# Shaping a minibinder against the molybdopterin synthase sulfur carrier subunit

The target is the molybdopterin synthase sulfur carrier subunit from Betaproteobacteria, or possibly one domain of it: MRVKLFYFAKVREALGVDREEIDLVSSIETVADLVDFLKSRGSAWQATFSELSSMRMAVNQEIVDDSHAIRANDEVAFFPPITGG

The starting design is a minibinder of 69 residues: SEDEEIAKKYGRIVAKFAIEELGYTKEELIEALEKAIKDGTAEEYNLEPENPENQLKGVKDFIEELDAQ

Backbone model:
């Protein structure tokens, strides 16, 4: 399953990458599964996704939680909470 | 370019979050973001200080889509 990933703001800064396209194994079904996969990539990934426990996510520009299903050709965005003001 | 489209996608996400979860009106959000960009405080709205103009375009695109519904 191929997906597009986007990393914004402090997530992008922490990882040093702003976008990528990857093929996911079929056992990855939800945003939570995807996050677990990303954390397994290395120490910077694990630190970023563990320390940003309030990280926000969007699938196809719809704000979602980590139980949201992922399908082929989805665009998944990771960004910190918007604090405002 | 691809960089511009990605910046617009993030702007759409910022706008959606501000309106749906933070309770901004469309007019309040545009006024707040334009002021923050001019004042150099755009980072308070999670806009990237290096390229906020395309992100603001994404905010405006989202608002125009809401108005068209």
């Amino acid at each position: 399953m191929r997906v597009k990933l986007f990393y914004f703001a402090k997530v992008r800064e922490a990882l040093g990458v702003d976008r990528e396209e990857i093929d996911l194994v079929s056992s990855i079904e939800t945003v939570a599964d995807l996050v677990d996969f990303l954390k397994s990539r290395g120490s910077a990934w694990q630190a970023t996704f563990s320390e940003l426990s309030s990280m926000r996510m969007a699938v196809n520009q719809e704000i979602v939680d980590d139980s949201h299903a992922i399908r082929a050709n989805d665009e998944v965005a990771f960004f910190p909470p918007i604090t405002g003001g | 370019s691809e960089d511009e489209e990605i910046a617009k996608k993030y702007g759409r996400i910022v706008a959606k979050f501000a309106i749906e979860e933070l309770g901004y009106t469309k007019e309040e959000l545009i006024e707040a973001l334009e002021k923050a960009i001019k004042d150099g405080t755009a980072e308070e709205y999670n806009l990237e200080p290096e390229n906020p103009e395309n992100q603001l375009k994404g905010v405006k695109d989202f608002i125009e889509e809401l108005d068209a519904q």

The site centres on target strands that expose Phe6, Phe8, Ala58 and Phe79. Around them lie Arg12, Arg19 and Arg56, a loop bearing Gln61 and Ile63, and a tail running from Pro80 to Gly85. The binder lays its first helix across the strands, while its third helix and the following loop meet the tail and the region around target Arg12.

All structures and changes in binding described here are predictions, and none is a measurement. Each candidate is made from the best design so far, called the template, and compared with it.

## The binder's outer surface and the rim of the site

What happens with E64A, which trims a glutamate in the binder's fourth helix that has no lasting contact with the target? Predicted affinity stays about level, and the template is unchanged. Ala64 makes no contact either, so the position probably lies too far away to matter.

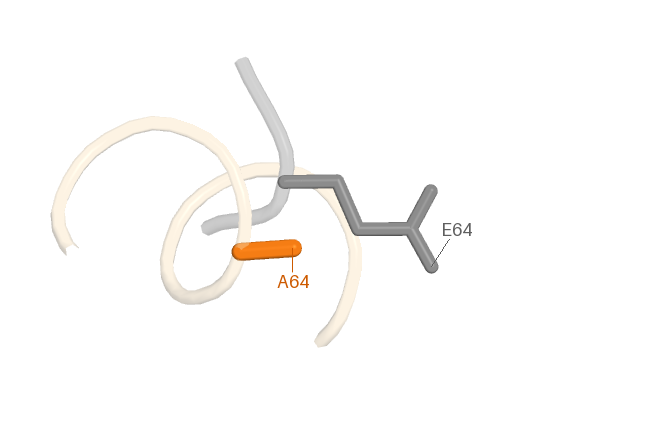
E64A, with the old side chain in gray and the new one in orange; target residues, blue in other close-ups, are too distant to be drawn. Dashes in these pictures mark polar contacts in a single prediction; the text counts only contacts that most of the models share.

Binder Glu44, in the third helix, hydrogen-bonds through its backbone to target Thr83 and Gly84, so what does E44N do? The predicted effect is neutral, and the mutation is not kept. Asn44 bonds to the same residues through its backbone, which suggests that the side chain matters little.

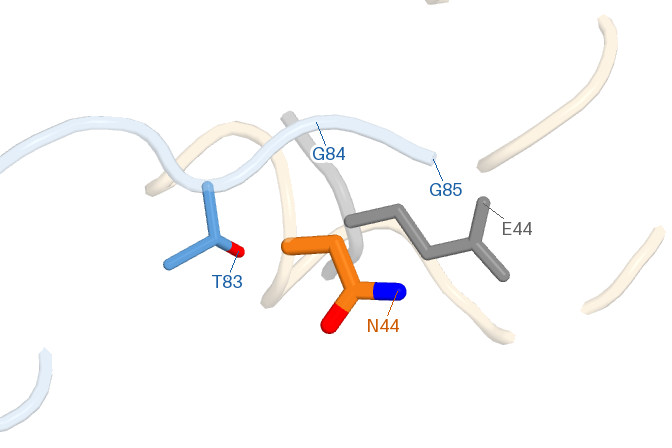
E44N beside target Thr83, Gly84 and Gly85.

Binder Glu21, in the first helix, has no steady partner on the target. How does a ring fare there, with E21Y? This candidate is predicted to bind about as well as the template, which stays. Tyr21 reaches target Ile63, but the added contact apparently brings no net benefit.

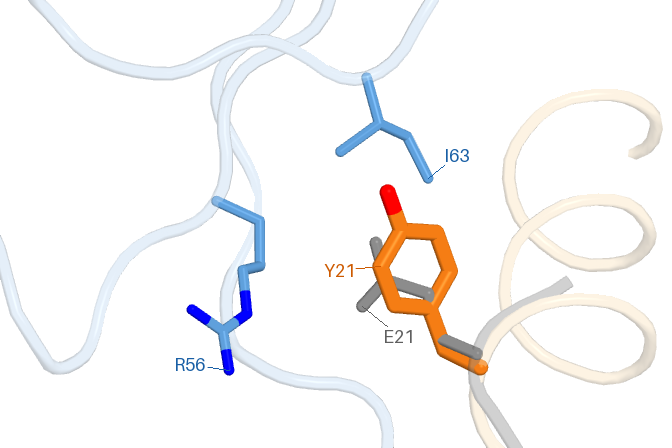
E21Y with target Arg56 and Ile63.

And if E21W replaces the same unengaged glutamate with a larger ring? Predicted binding again hardly moves, so Glu21 remains. Trp21 rests against target Ile63, while binder Tyr45 loses touch with target Gly84. Extra bulk here seems to be tolerated without being rewarded.

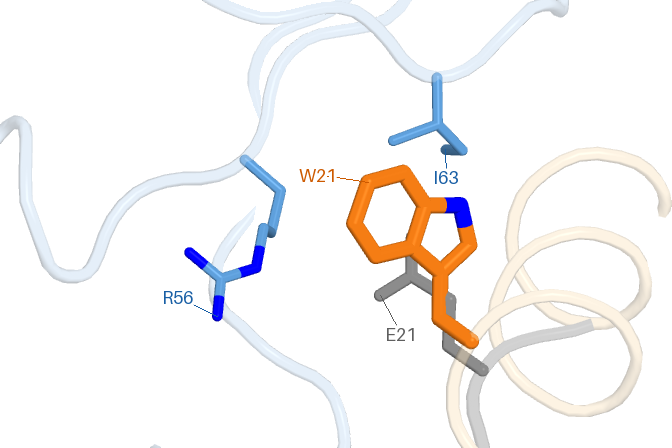
E21W with target Arg56 and Ile63.

Binder Glu48, in the loop after the third helix, forms a salt bridge with target Arg12 and a hydrogen bond to the backbone of target Ala9. What follows from E48W? The mutation is predicted to weaken binding and is dropped. The candidate cannot be placed reliably on the target, so its contacts are unknown. A bulky, uncharged ring may be a poor match for this polar spot.

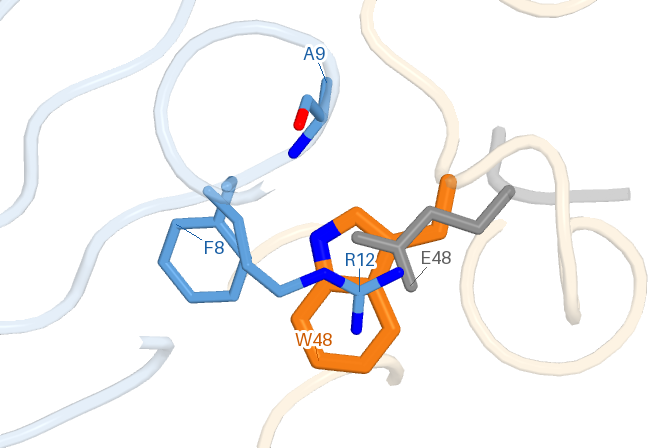
E48W near target Phe8, Ala9 and Arg12.

Near the binder's N-terminus, Glu2 pairs with target Arg19. What does shortening it with E2D do? The change is predicted to be harmless, though it earns no place in the template. Asp2 holds no steady contact, so this salt bridge looks dispensable, perhaps because binder Asp3 also pairs with that arginine.

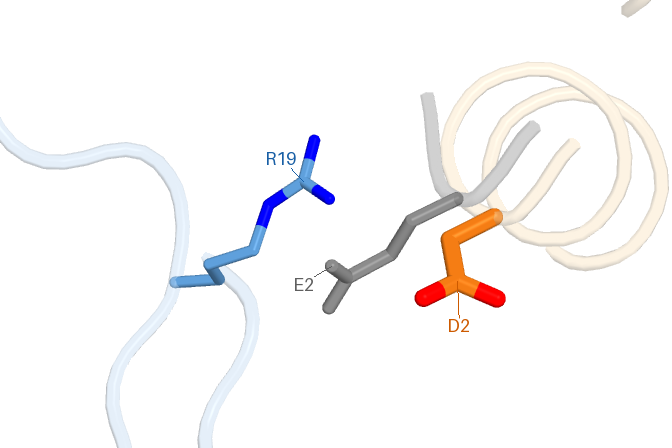
E2D and target Arg19.

Back at binder Glu44, with its backbone bonds to target Thr83 and Gly84, how does E44H compare? Predicted affinity is essentially unchanged, and the glutamate stays. His44 keeps a backbone bond to Thr83 but loses the one to Gly84. As with asparagine, the identity of the side chain appears unimportant.

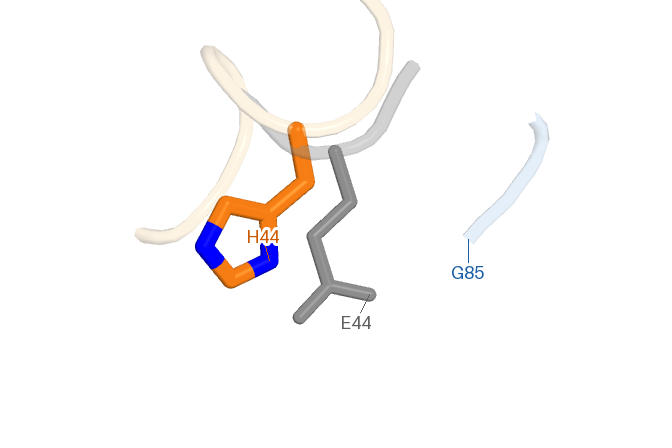
E44H beside target Gly85.

What about E48D, which shortens the binder side chain that reaches target Ala9 and Arg12 but preserves its charge? There is no appreciable predicted effect, and the template stands. Asp48 keeps neither contact steadily. Since tryptophan is predicted to be harmful here, a modestly sized acidic residue may matter more than those particular bonds.

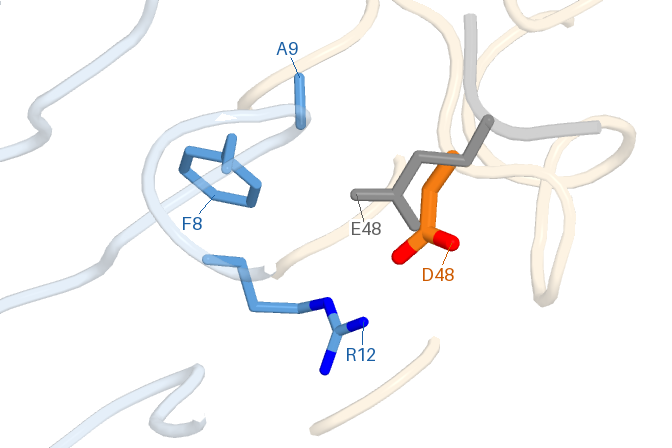
E48D near target Phe8, Ala9 and Arg12.

## The hydrophobic centre and the neighbouring loop

Binder Phe17, in the first helix, lies against target Arg56, Ile63 and Ile82. What comes of exchanging its ring for a branched chain with F17L? Predicted binding is much the same, and the mutation is not adopted. Leu17 gives up Arg56 but still meets the isoleucines, which probably preserves the useful hydrophobic contact.

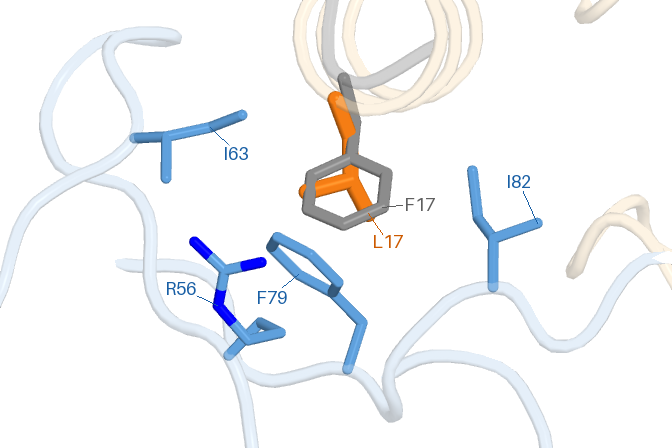
F17L among target Arg56, Ile63, Phe79 and Ile82.

Binder Asn46, in the loop, hydrogen-bonds to the backbone of target Pro80 and Pro81 and touches target Ile82. Where does N46A lead? Predicted affinity rises, and this candidate becomes the template.

Ala46 sits against target Pro80. Binder Glu44 gains a bond between its backbone and that of target Thr83, and target Ile82 gains contact with binder Tyr45 while losing it with binder Val14. The smaller residue may let the tail settle against the third helix. A polar side chain must also shed water to enter an interface, and the asparagine's hydrogen bonds may not repay that cost.

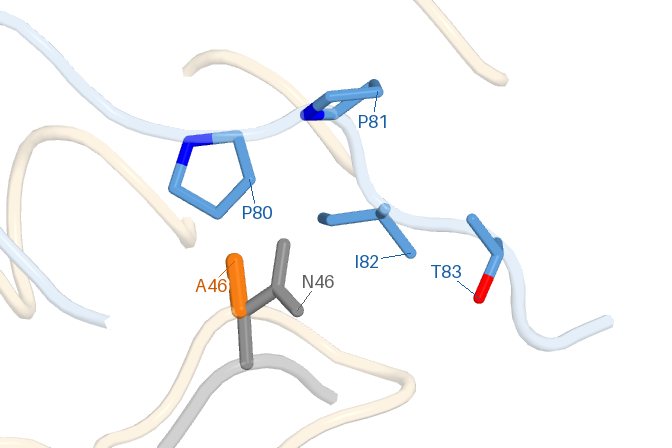
N46A alongside target Pro80, Pro81, Ile82 and Thr83.

Binder Ile13, in the first helix, nestles against target Ala58, Gln61 and Phe79. How does I13F fare? The predicted effect is strongly negative, and isoleucine stays. No dependable bound arrangement emerges, so the explanation is tentative: a larger, rigid ring probably crowds the space between helix and strands.

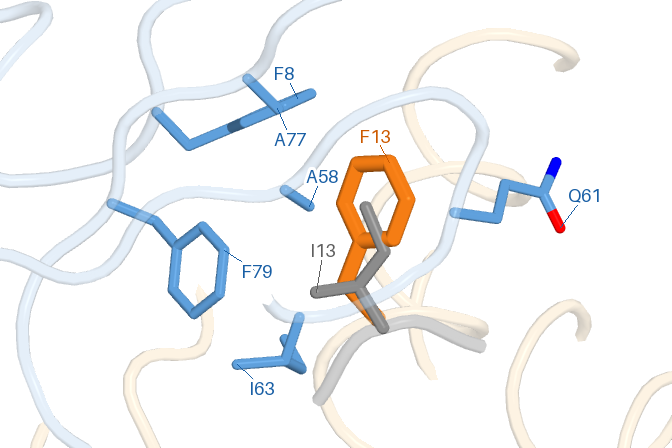
I13F among target Phe8, Ala58, Gln61, Ile63, Ala77 and Phe79.

A helical turn away, binder Tyr10 leans on target Phe8 and Phe79. What does Y10M bring? This candidate is predicted to bind worse and is set aside. Met10 touches the same phenylalanines, and binder Val14 regains target Ile82, so the contacts alone do not explain the result. A flat ring may suit this aromatic surface better than a flexible chain.

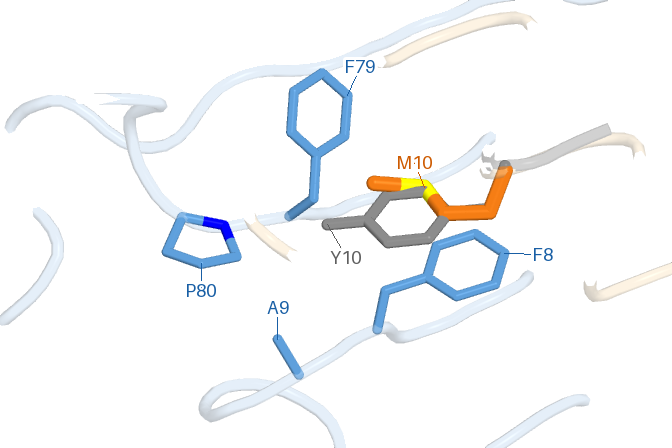
Y10M with target Phe8, Ala9, Phe79 and Pro80.

Binder Glu48 still touches and hydrogen-bonds to target Ala9 and pairs with target Arg12. What if E48K reverses its charge? Predicted affinity falls sharply, and the template keeps its glutamate. The binder's placement becomes uncertain, but repulsion between Lys48 and the target's arginine is a plausible cause. That fits the predictions across this position, where keeping the charge is harmless, removing it with tryptophan is harmful, and reversing it is more harmful still.

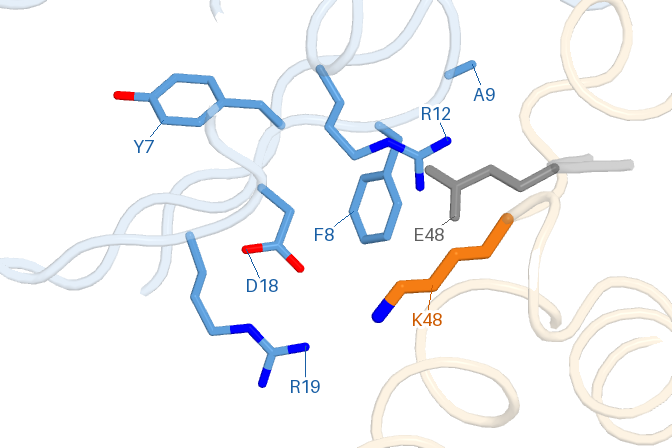
E48K with target Tyr7, Phe8, Ala9, Arg12, Asp18 and Arg19.

## Around the target's tail

Binder Tyr24, in a loop, only grazes target Gly84 and Gly85. What is the effect of Y24T? It is predicted to be harmful and is not carried forward. Thr24 has no stable target contact. Binder Glu44 loses its backbone-to-backbone bonds with target Thr83 and Gly84, and binder Tyr45 leaves target Ile82. Binder Glu2, Val14 and Glu48 gain contacts with target Arg19, Ile82 and Phe8, respectively, apparently without compensating. The ring of Tyr24 may help to support the surface that receives the tail.

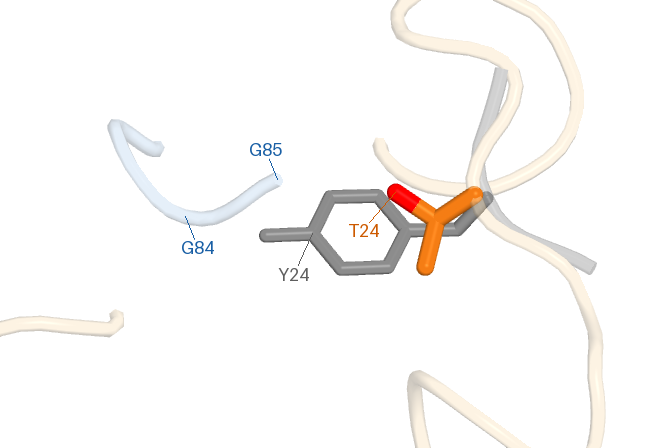
Y24T near target Gly84 and Gly85.

Binder Ala18, in the first helix, just brushes target Ile82. How does the longer, charged side chain of A18E do? It is predicted to weaken binding greatly, so alanine remains. The modelled complex is too uncertain for contacts to be read. Glutamate probably brings both bulk and an unpaired charge into a tight, nonpolar space.

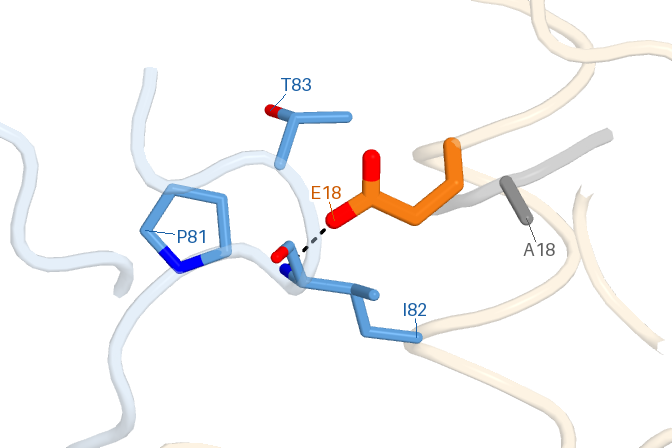
A18E beside target Pro81, Ile82 and Thr83.

Binder Tyr45, in the third helix, lies against target Ile82 and Gly84. What changes with Y45M? Predicted affinity holds roughly steady, and the template does not change. Met45 retains only Ile82, and binder Glu44 loses a bond to target Thr83. Binder Phe17 gains target Pro81, while binder Lys16 trades a salt bridge with target Glu62 for a hydrogen bond to the backbone of target Gln61. These gains and losses may roughly cancel.

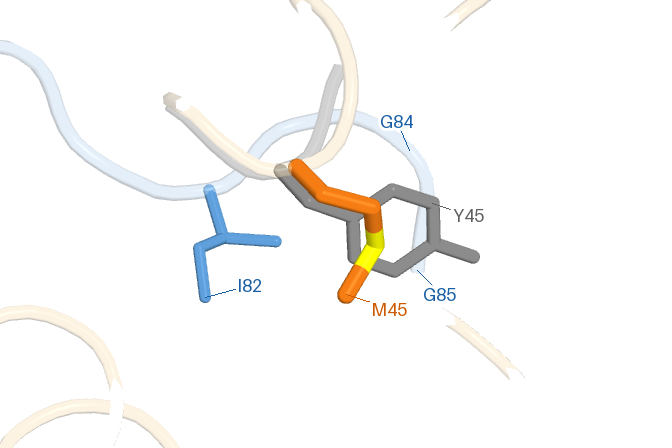
Y45M with target Ile82, Gly84 and Gly85.

What happens when F17Y adds a hydroxyl to the binder ring that meets target Arg56, Ile63 and Ile82? The candidate is predicted to bind far better and becomes the template.

Tyr17 keeps those partners, adds target Phe79 and Pro81, and hydrogen-bonds to the backbone of target Ile82. Binder Lys16 gains a bond to the backbone of target Gln61, and binder Glu21 a salt bridge with target Arg56, although binder Glu44 loses a bond to target Thr83. Neither phenylalanine nor leucine has a hydroxyl to offer, so the likely advantage is a ring that fills the hydrophobic site while also fastening the tail's backbone.

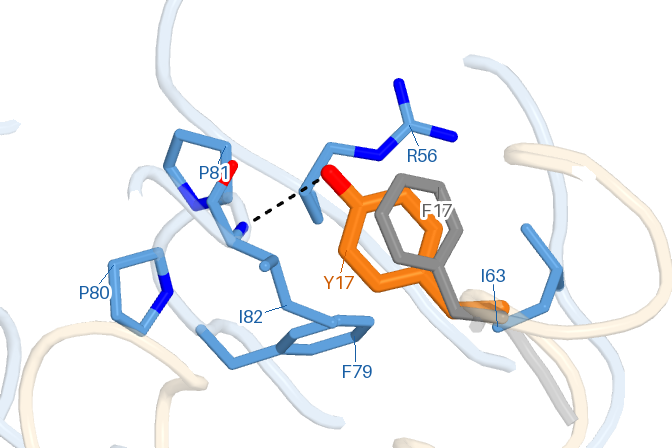
F17Y among target Arg56, Ile63, Phe79, Pro80, Pro81 and Ile82.

## The interface as a whole

The best design overall carries N46A+F17Y and is predicted to bind far better than the starting design.

Its sequence is: SEDEEIAKKYGRIVAKYAIEELGYTKEELIEALEKAIKDGTAEEYALEPENPENQLKGVKDFIEELDAQ

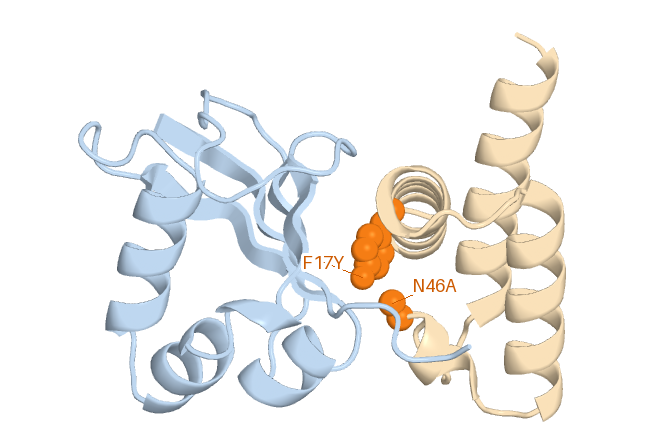
The final complex, with the target in pale blue, the binder in pale orange and the side chains that differ from the start as orange spheres.

What, then, does this target want from a binder? On the binder's first helix, the predictions favor an aromatic ring at position 10 against target Phe8 and Phe79, a compact hydrophobic residue such as isoleucine at 13, and tyrosine at 17 to reach the backbone of target Ile82. Around the target's tail, they favor small residues at binder positions 18 and 46, with tyrosine retained at 24. Near target Arg12, they favor an acidic residue at binder position 48.

Binder positions 2, 21, 44, 45 and 64 tolerate the mutations tried, although Glu21 acquires its salt bridge only after those tests. The predictions argue against enlarging binder Ile13, placing a long charged side chain at 18, removing the rings at 10 or 24, and putting a bulky ring or positive charge at 48.